# Mutating a nanobody against an Arthrobacter DUF4926 protein

The starting design is a 126-residue nanobody that sits against strands and loops of a DUF4926 domain-containing protein from Arthrobacter, using all three CDR loops and part of its framework.

Target: MSPVTHRITVGDLVRVARPTVIEGTDYTDRRGTVMRERFDVRGFTLFVTFPEAGLASDWFHPDELER

Starting binder: QVQLVESGGALVQPGGSLRLSCAASGFTSSITTTRWYRQAPGKEREWVAAIDFDIDFITYEDSVKGRFTISRDDARNTVYLQMNSLKPEDTAVYYCAAFDEYALLRRLLGLPSSHWGQGTQVTVSS

Backbone model:
């Protein structure tokens, strides 16, 4: 069973499980909380907030995240 | 042609206030997020504040909470950063960055995912 793709939803604590750099900031292995989900023509995506200073919230594909 | 233009940077005394503007033009897709970043001499660029327009979500870096307020013009295309109670440590070049509705897709493809302004200098000094 792969936890990376299984039913991440609002309220979940997640880790950025793939190498991910957004605008010069390394999000890899950072942990955050899913605040929103969106399902539209762009697919299923999750808005994650991070408690660590210096990390802006952003949208992630579920494959980038792990519970 | 896509452009972001920051303005409003100035020299102010500690405790002073400034309002920065980030005016966007030339976008053919919807801007969904605008962020403010800053870079002090000899330091890495750091995130300061963000507004996500799709979900009306506003966030701040801890050191500016309660002092800085991000907002937007209801007519769209301009985002503001109101900076109060300025401290010498706020001295930096301030940049805005805009992310459109395709930003996540571009990032997943390894492409540049945002557009940046040229920056505006804020100096807080006695």

Numbering is sequential along each chain, with no antibody scheme applied. Binder I55, F57 and L104 cover a strand surface that includes target F47, W59 and F60. Binder R35, D54 and R107 form salt bridges, while the end of CDR3 gathers around target E23.

All structures and outcomes here are a model's predictions, plausible but untested by experiment. Each trial mutates the incumbent, the best design so far.

## Trial 1

In CDR3, L104 rests on target T45, W59 and F60, and R107 contacts target I22, W59 and E64. Does L104F with R107W give the target a stronger partner?

Prediction: No, a far weaker one, with no reliable pose. Added bulk or the lost charge could be responsible.

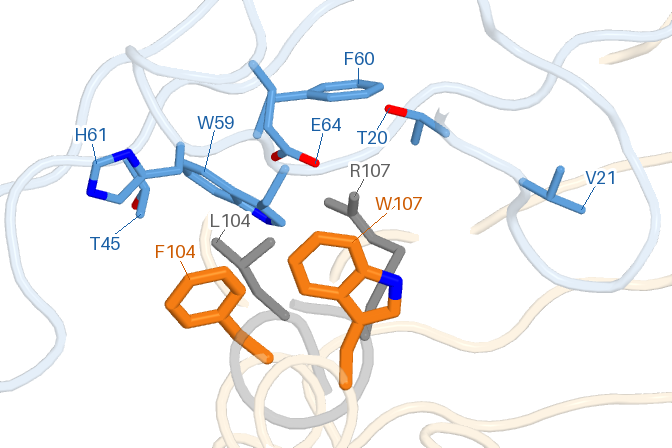
L104F and R107W overlaid on the earlier pose near target W59, F60 and E64, with old side chains gray, new ones orange and target residues blue. In every panel, a dashed line is a polar contact in that particular model; the text goes by what most predictions agree on, which may be fewer bonds.

## Trial 2

How does binding shift, if at all, when L104K replaces the leucine lying against target T45, W59 and F60?

Prediction: It shifts sharply downward. No convincing complex emerges, probably because this largely nonpolar patch cannot accommodate a charge.

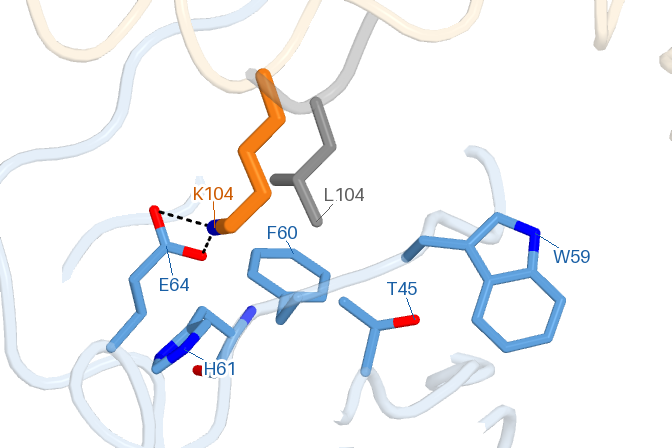
L104K beside target T45, W59 and F60.

## Trial 3

CDR1's R35 contacts target A56, S57 and D58, while CDR2's I55 lies on target R36, F47 and W59. Does R35G with I55T hurt or help binding?

Prediction: It hurts greatly, leaving the binder's placement uncertain. Glycine removes a charge and threonine reduces nonpolar surface; either could matter.

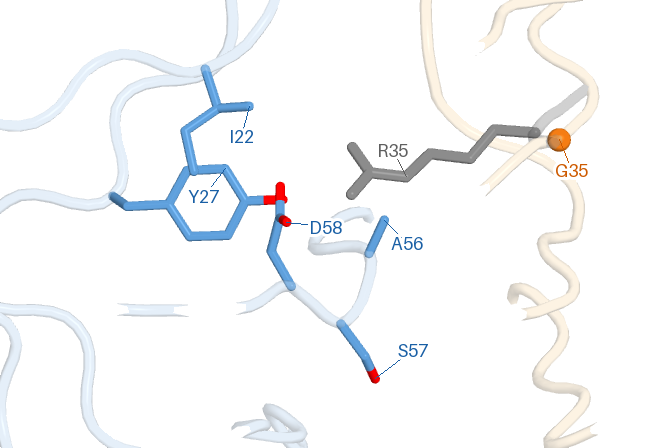
R35G overlaid on the earlier pose near target A56, S57 and D58.

## Trial 4

Binder R35 forms a salt bridge with target D58 and a hydrogen bond to the target's S57 backbone. Does R35A alone make a stronger partner?

Prediction: No, a much weaker one, without a dependable pose. Alanine's methyl group can make neither bond, which likely explains the loss.

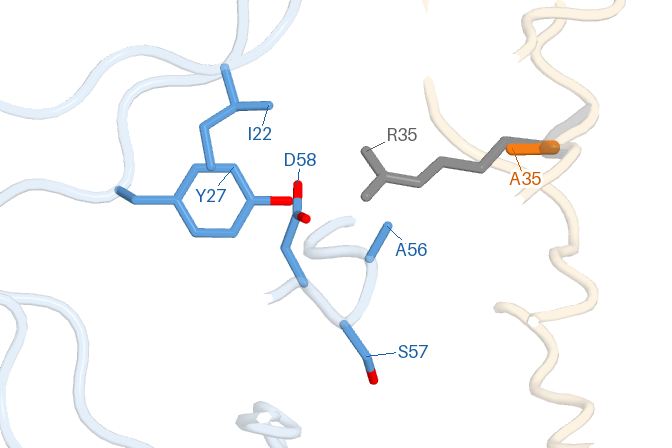
R35A overlaid on the earlier pose near target S57 and D58.

## Trial 5

CDR1's T33 has no lasting target contact, and the backbone of CDR3's E101 hydrogen-bonds to target R42. How does binding shift with T33A and E101R?

Prediction: It shifts upward, and both mutations join the incumbent. A33 still lacks steady contact, while R101 lies against target R42. These contacts do not explain the gain, and neither mutation can be credited alone.

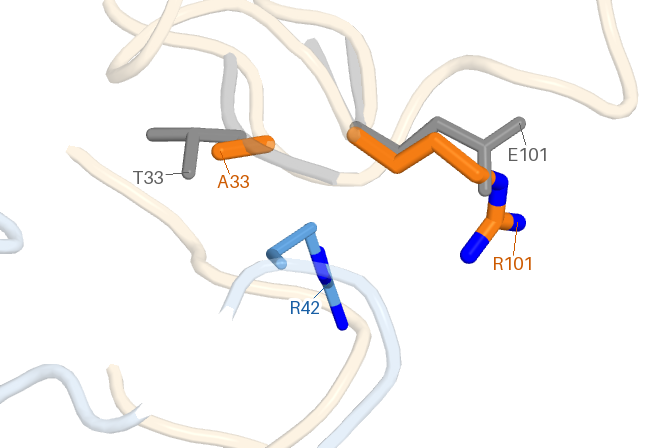
E101R and T33A with target R42.

## Trial 6

Binder I55 covers target R36, F47 and W59, and CDR3's S114 hydrogen-bonds to target E23. Does I55N with S114R hurt or help?

Prediction: It hurts badly, and no clear pose results. A polar amide may suit the aromatic patch poorly, or arginine may crowd the target loop.

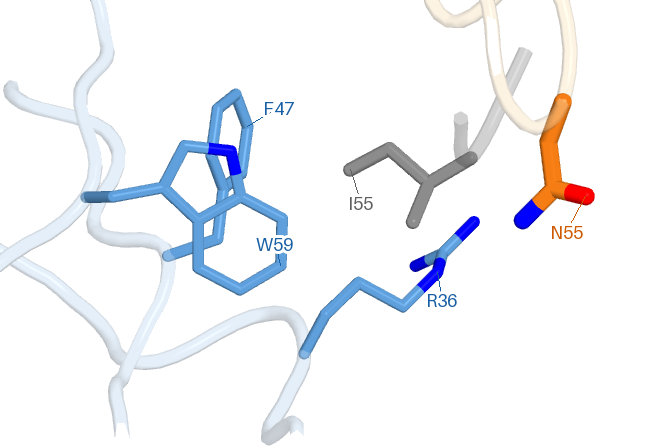
I55N overlaid on the earlier pose near target R36, F47 and W59.

## Trial 7

CDR3's S113 also hydrogen-bonds to target E23. Does S113P give the target a stronger partner?

Prediction: No, a far weaker one that cannot be placed reliably. Proline lacks both a hydroxyl and a backbone NH, so it probably forfeits hydrogen bonding and may distort the loop.

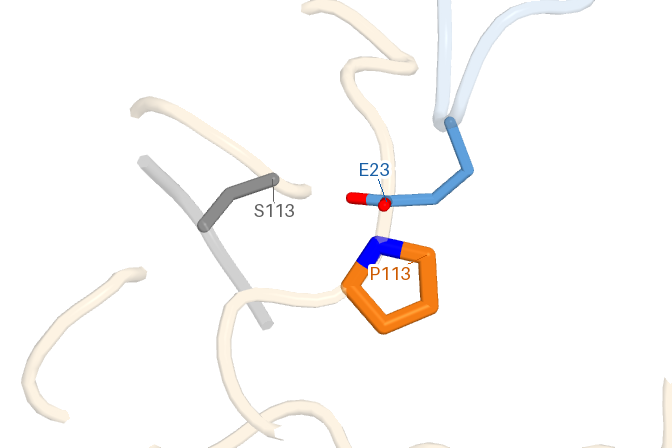
S113P overlaid on the earlier pose near target E23.

## Trial 8

How does binding shift when R35N replaces the arginine that reaches target A56, S57 and D58?

Prediction: It drops steeply, with no settled pose. Polarity alone seems insufficient, since asparagine has neither arginine's reach nor its charge.

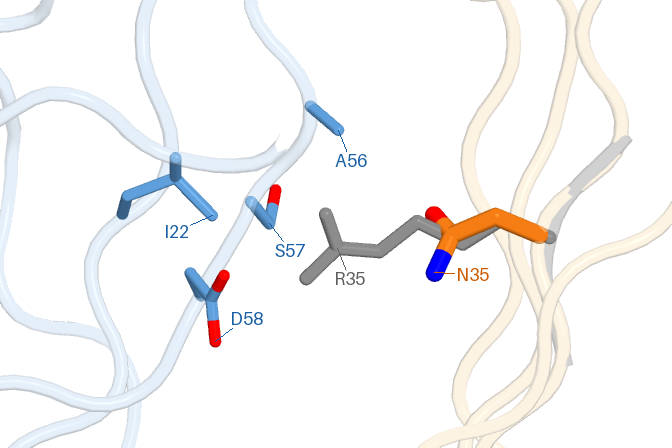
R35N overlaid on the earlier pose near target S57 and D58.

## Trial 9

I55L exchanges the isoleucine on target R36, F47 and W59 for its isomer. Does this hurt or help?

Prediction: It hurts. Leucine touches the same residues, so the contacts offer no explanation, though isoleucine's branching may fit more snugly.

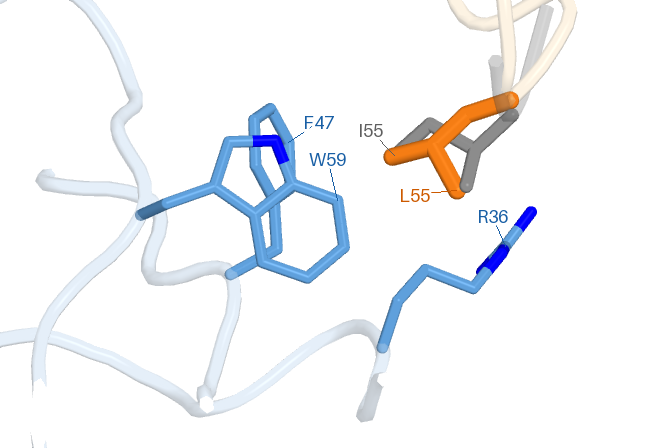
I55L beside target R36, F47 and W59.

## Trial 10

S114A removes the hydroxyl from a serine that hydrogen-bonds to target E23. Is the result a stronger partner?

Prediction: Yes, a stronger partner, and the new incumbent. A114 nestles against target E23 and bonds to it through the backbone, and binder S113 gains a backbone bond there too. Alanine may help the main chain settle around the carboxylate.

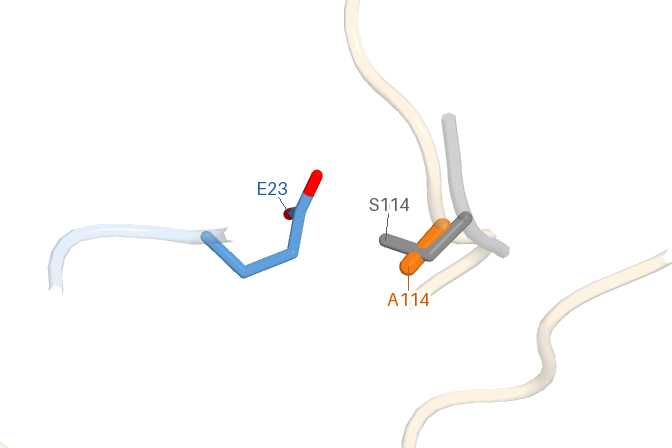
S114A beside target E23.

## Trial 11

CDR3's F99 leans on target E23. How does binding shift with F99S?

Prediction: It shifts upward, and the mutation is kept. S99 makes no steady target contact, but binder T59 gains a hydrogen bond to target S57, while binder R35 stops touching target A56. Removing the ring may let the binder reseat more comfortably.

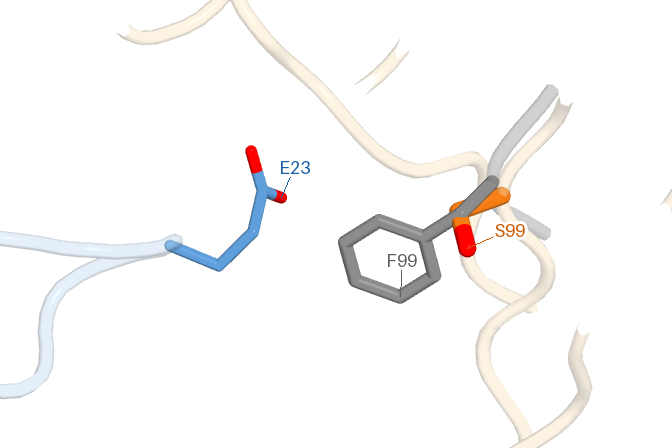
F99S with target E23.

## Trial 12

CDR3's Y102 grazes target R42, and L104 sits on target T45, W59 and F60. Does Y102V with L104A hurt or help?

Prediction: It hurts greatly. V102 meets target R42, but A104 retains only target F60. Contacts around target E23 rearrange, and binder F57 loses target M35 and R36. Lost leucine packing is a plausible cause, though it is not isolated here.

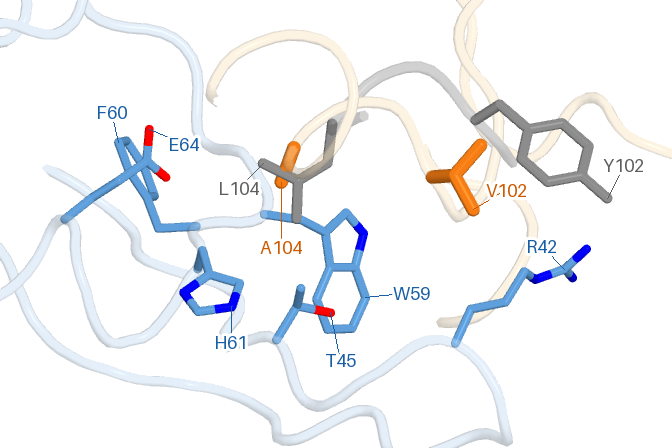
L104A and Y102V near target R42, T45, W59 and F60.

## Trial 13

R35D reverses the charge of the residue bonded to target S57 and D58. Does it make a stronger partner?

Prediction: No, a far weaker one, with no credible pose. Aspartate cannot keep the salt bridge and probably repels target D58.

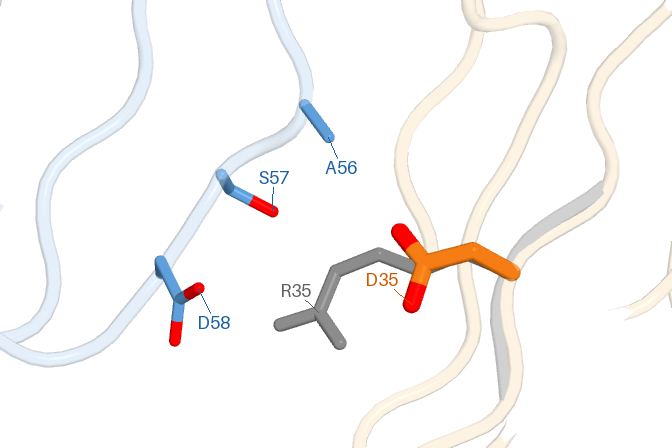
R35D overlaid on the earlier pose near target S57 and D58.

## Trial 14

In the incumbent's CDR3, R101's backbone hydrogen-bonds to target R42, and P112 brushes target E23. How does binding shift with R101D and P112K?

Prediction: It falls sharply. D101 and binder D54 gain salt bridges to target R42, but K112 has no steady contact and binder T59 loses its bond to target S57. Losing proline may loosen the loop, or an acid may be unfavorable at 101.

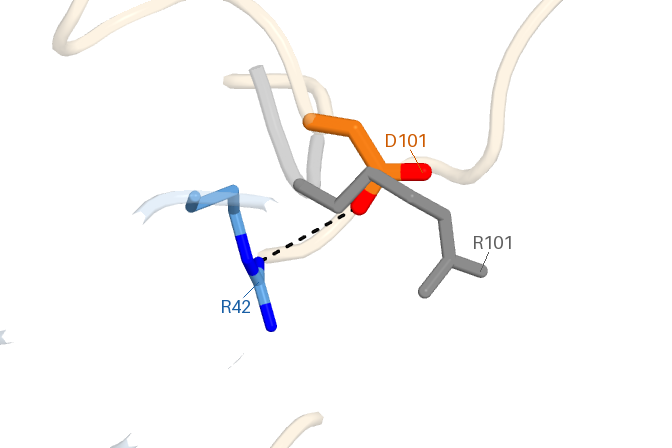
R101D beside target R42.

## Trial 15

Binder Y102 only skims target R42. Does Y102Q hurt or help?

Prediction: Neither, so the incumbent stays. Glutamine makes no lasting target contact, suggesting that the tyrosine ring contributes little.

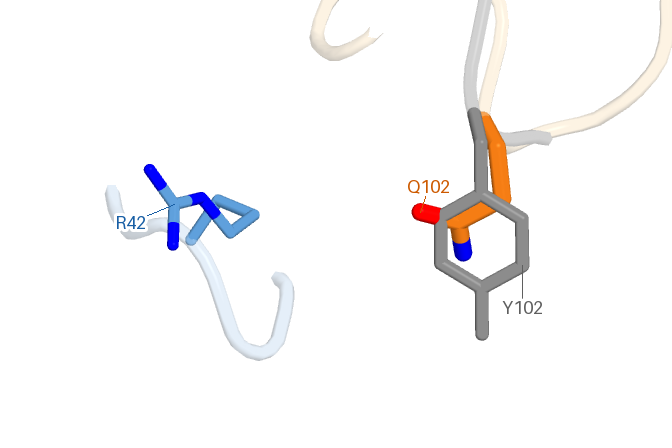
Y102Q with target R42.

## Trial 16

Binder A114 touches target E23 and bonds to it through the backbone. Does reverting with A114S make a stronger partner?

Prediction: No, a weaker one. Serine keeps the same contacts, so the cause is unclear, but the preference for alanine agrees with trial 10.

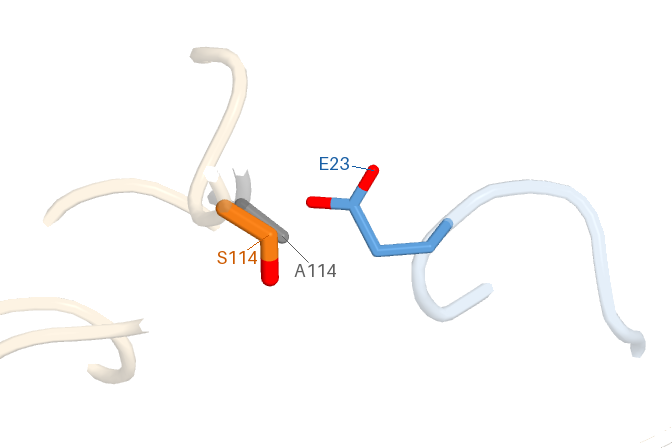
A114S beside target E23.

## Trial 17

Binder R107 lies against target I22 and F60, bonds to the target's W59 backbone and pairs with target E64. How does binding shift with R107W alone?

Prediction: It shifts far downward, and the pose becomes uncertain. Tryptophan offers packing surface but probably cannot replace arginine's charged, hydrogen-bonding tip.

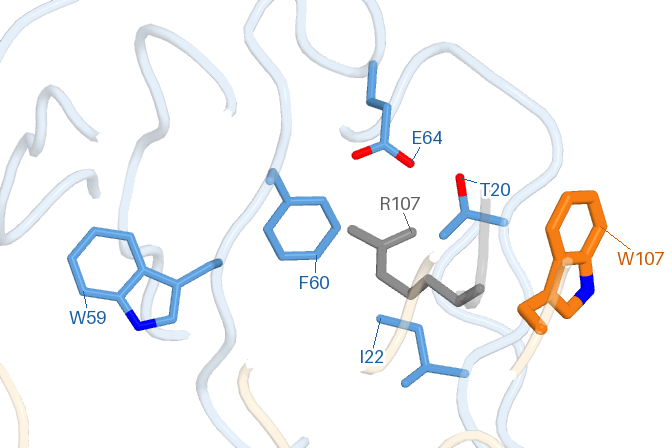
R107W overlaid on the earlier pose near target I22, W59, F60 and E64.

## Trial 18

R107L puts leucine where that arginine meets target I22, W59, F60 and E64. Does it hurt or help?

Prediction: It hurts severely, again without a reliable pose. Since a smaller nonpolar residue also fares poorly, lost polar bonds seem a likelier cause than bulk alone.

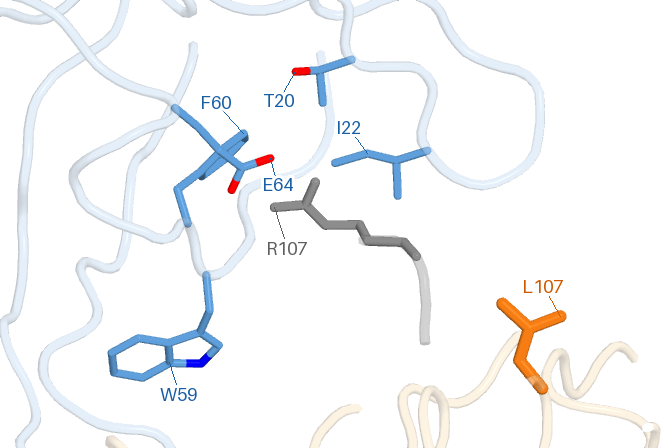
R107L overlaid on the earlier pose near target I22, W59, F60 and E64.

## What this target wants

The best design, from trial 11, carries T33A, F99S, E101R and S114A. Its interface is modelled with confidence, and it is predicted to bind far better than the start.

Final binder: QVQLVESGGALVQPGGSLRLSCAASGFTSSITATRWYRQAPGKEREWVAAIDFDIDFITYEDSVKGRFTISRDDARNTVYLQMNSLKPEDTAVYYCAASDRYALLRRLLGLPSAHWGQGTQVTVSS

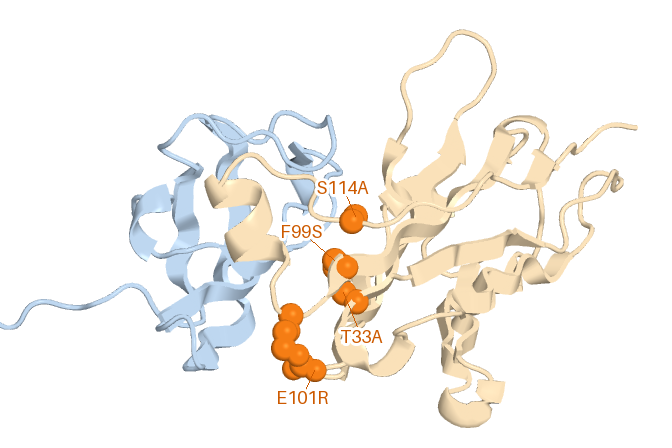
The final complex, with the target pale blue, the binder pale orange and side chains that differ from the start as orange spheres.

The predictions favor a nonpolar center flanked by long, positive side chains. On the binder, that means isoleucine at 55 and leucine at 104 over the target's aromatic strand surface, with arginines at 35 and 107 reaching target D58 and E64. Binder W47, D54, F57 and W116 also line the interface, though no trial tests them.

Around target E23, the predictions favor small binder residues: serine at 99 and 113, and alanine at 114. Binder position 102 tolerates glutamine, while A33 and R101 are supported only as a pair.

The predictions argue against replacing binder R35 or R107, putting lysine at 104 or proline at 113, or even subtly reshaping I55. They also suggest that extra salt bridges to target R42 are no guarantee of a better design.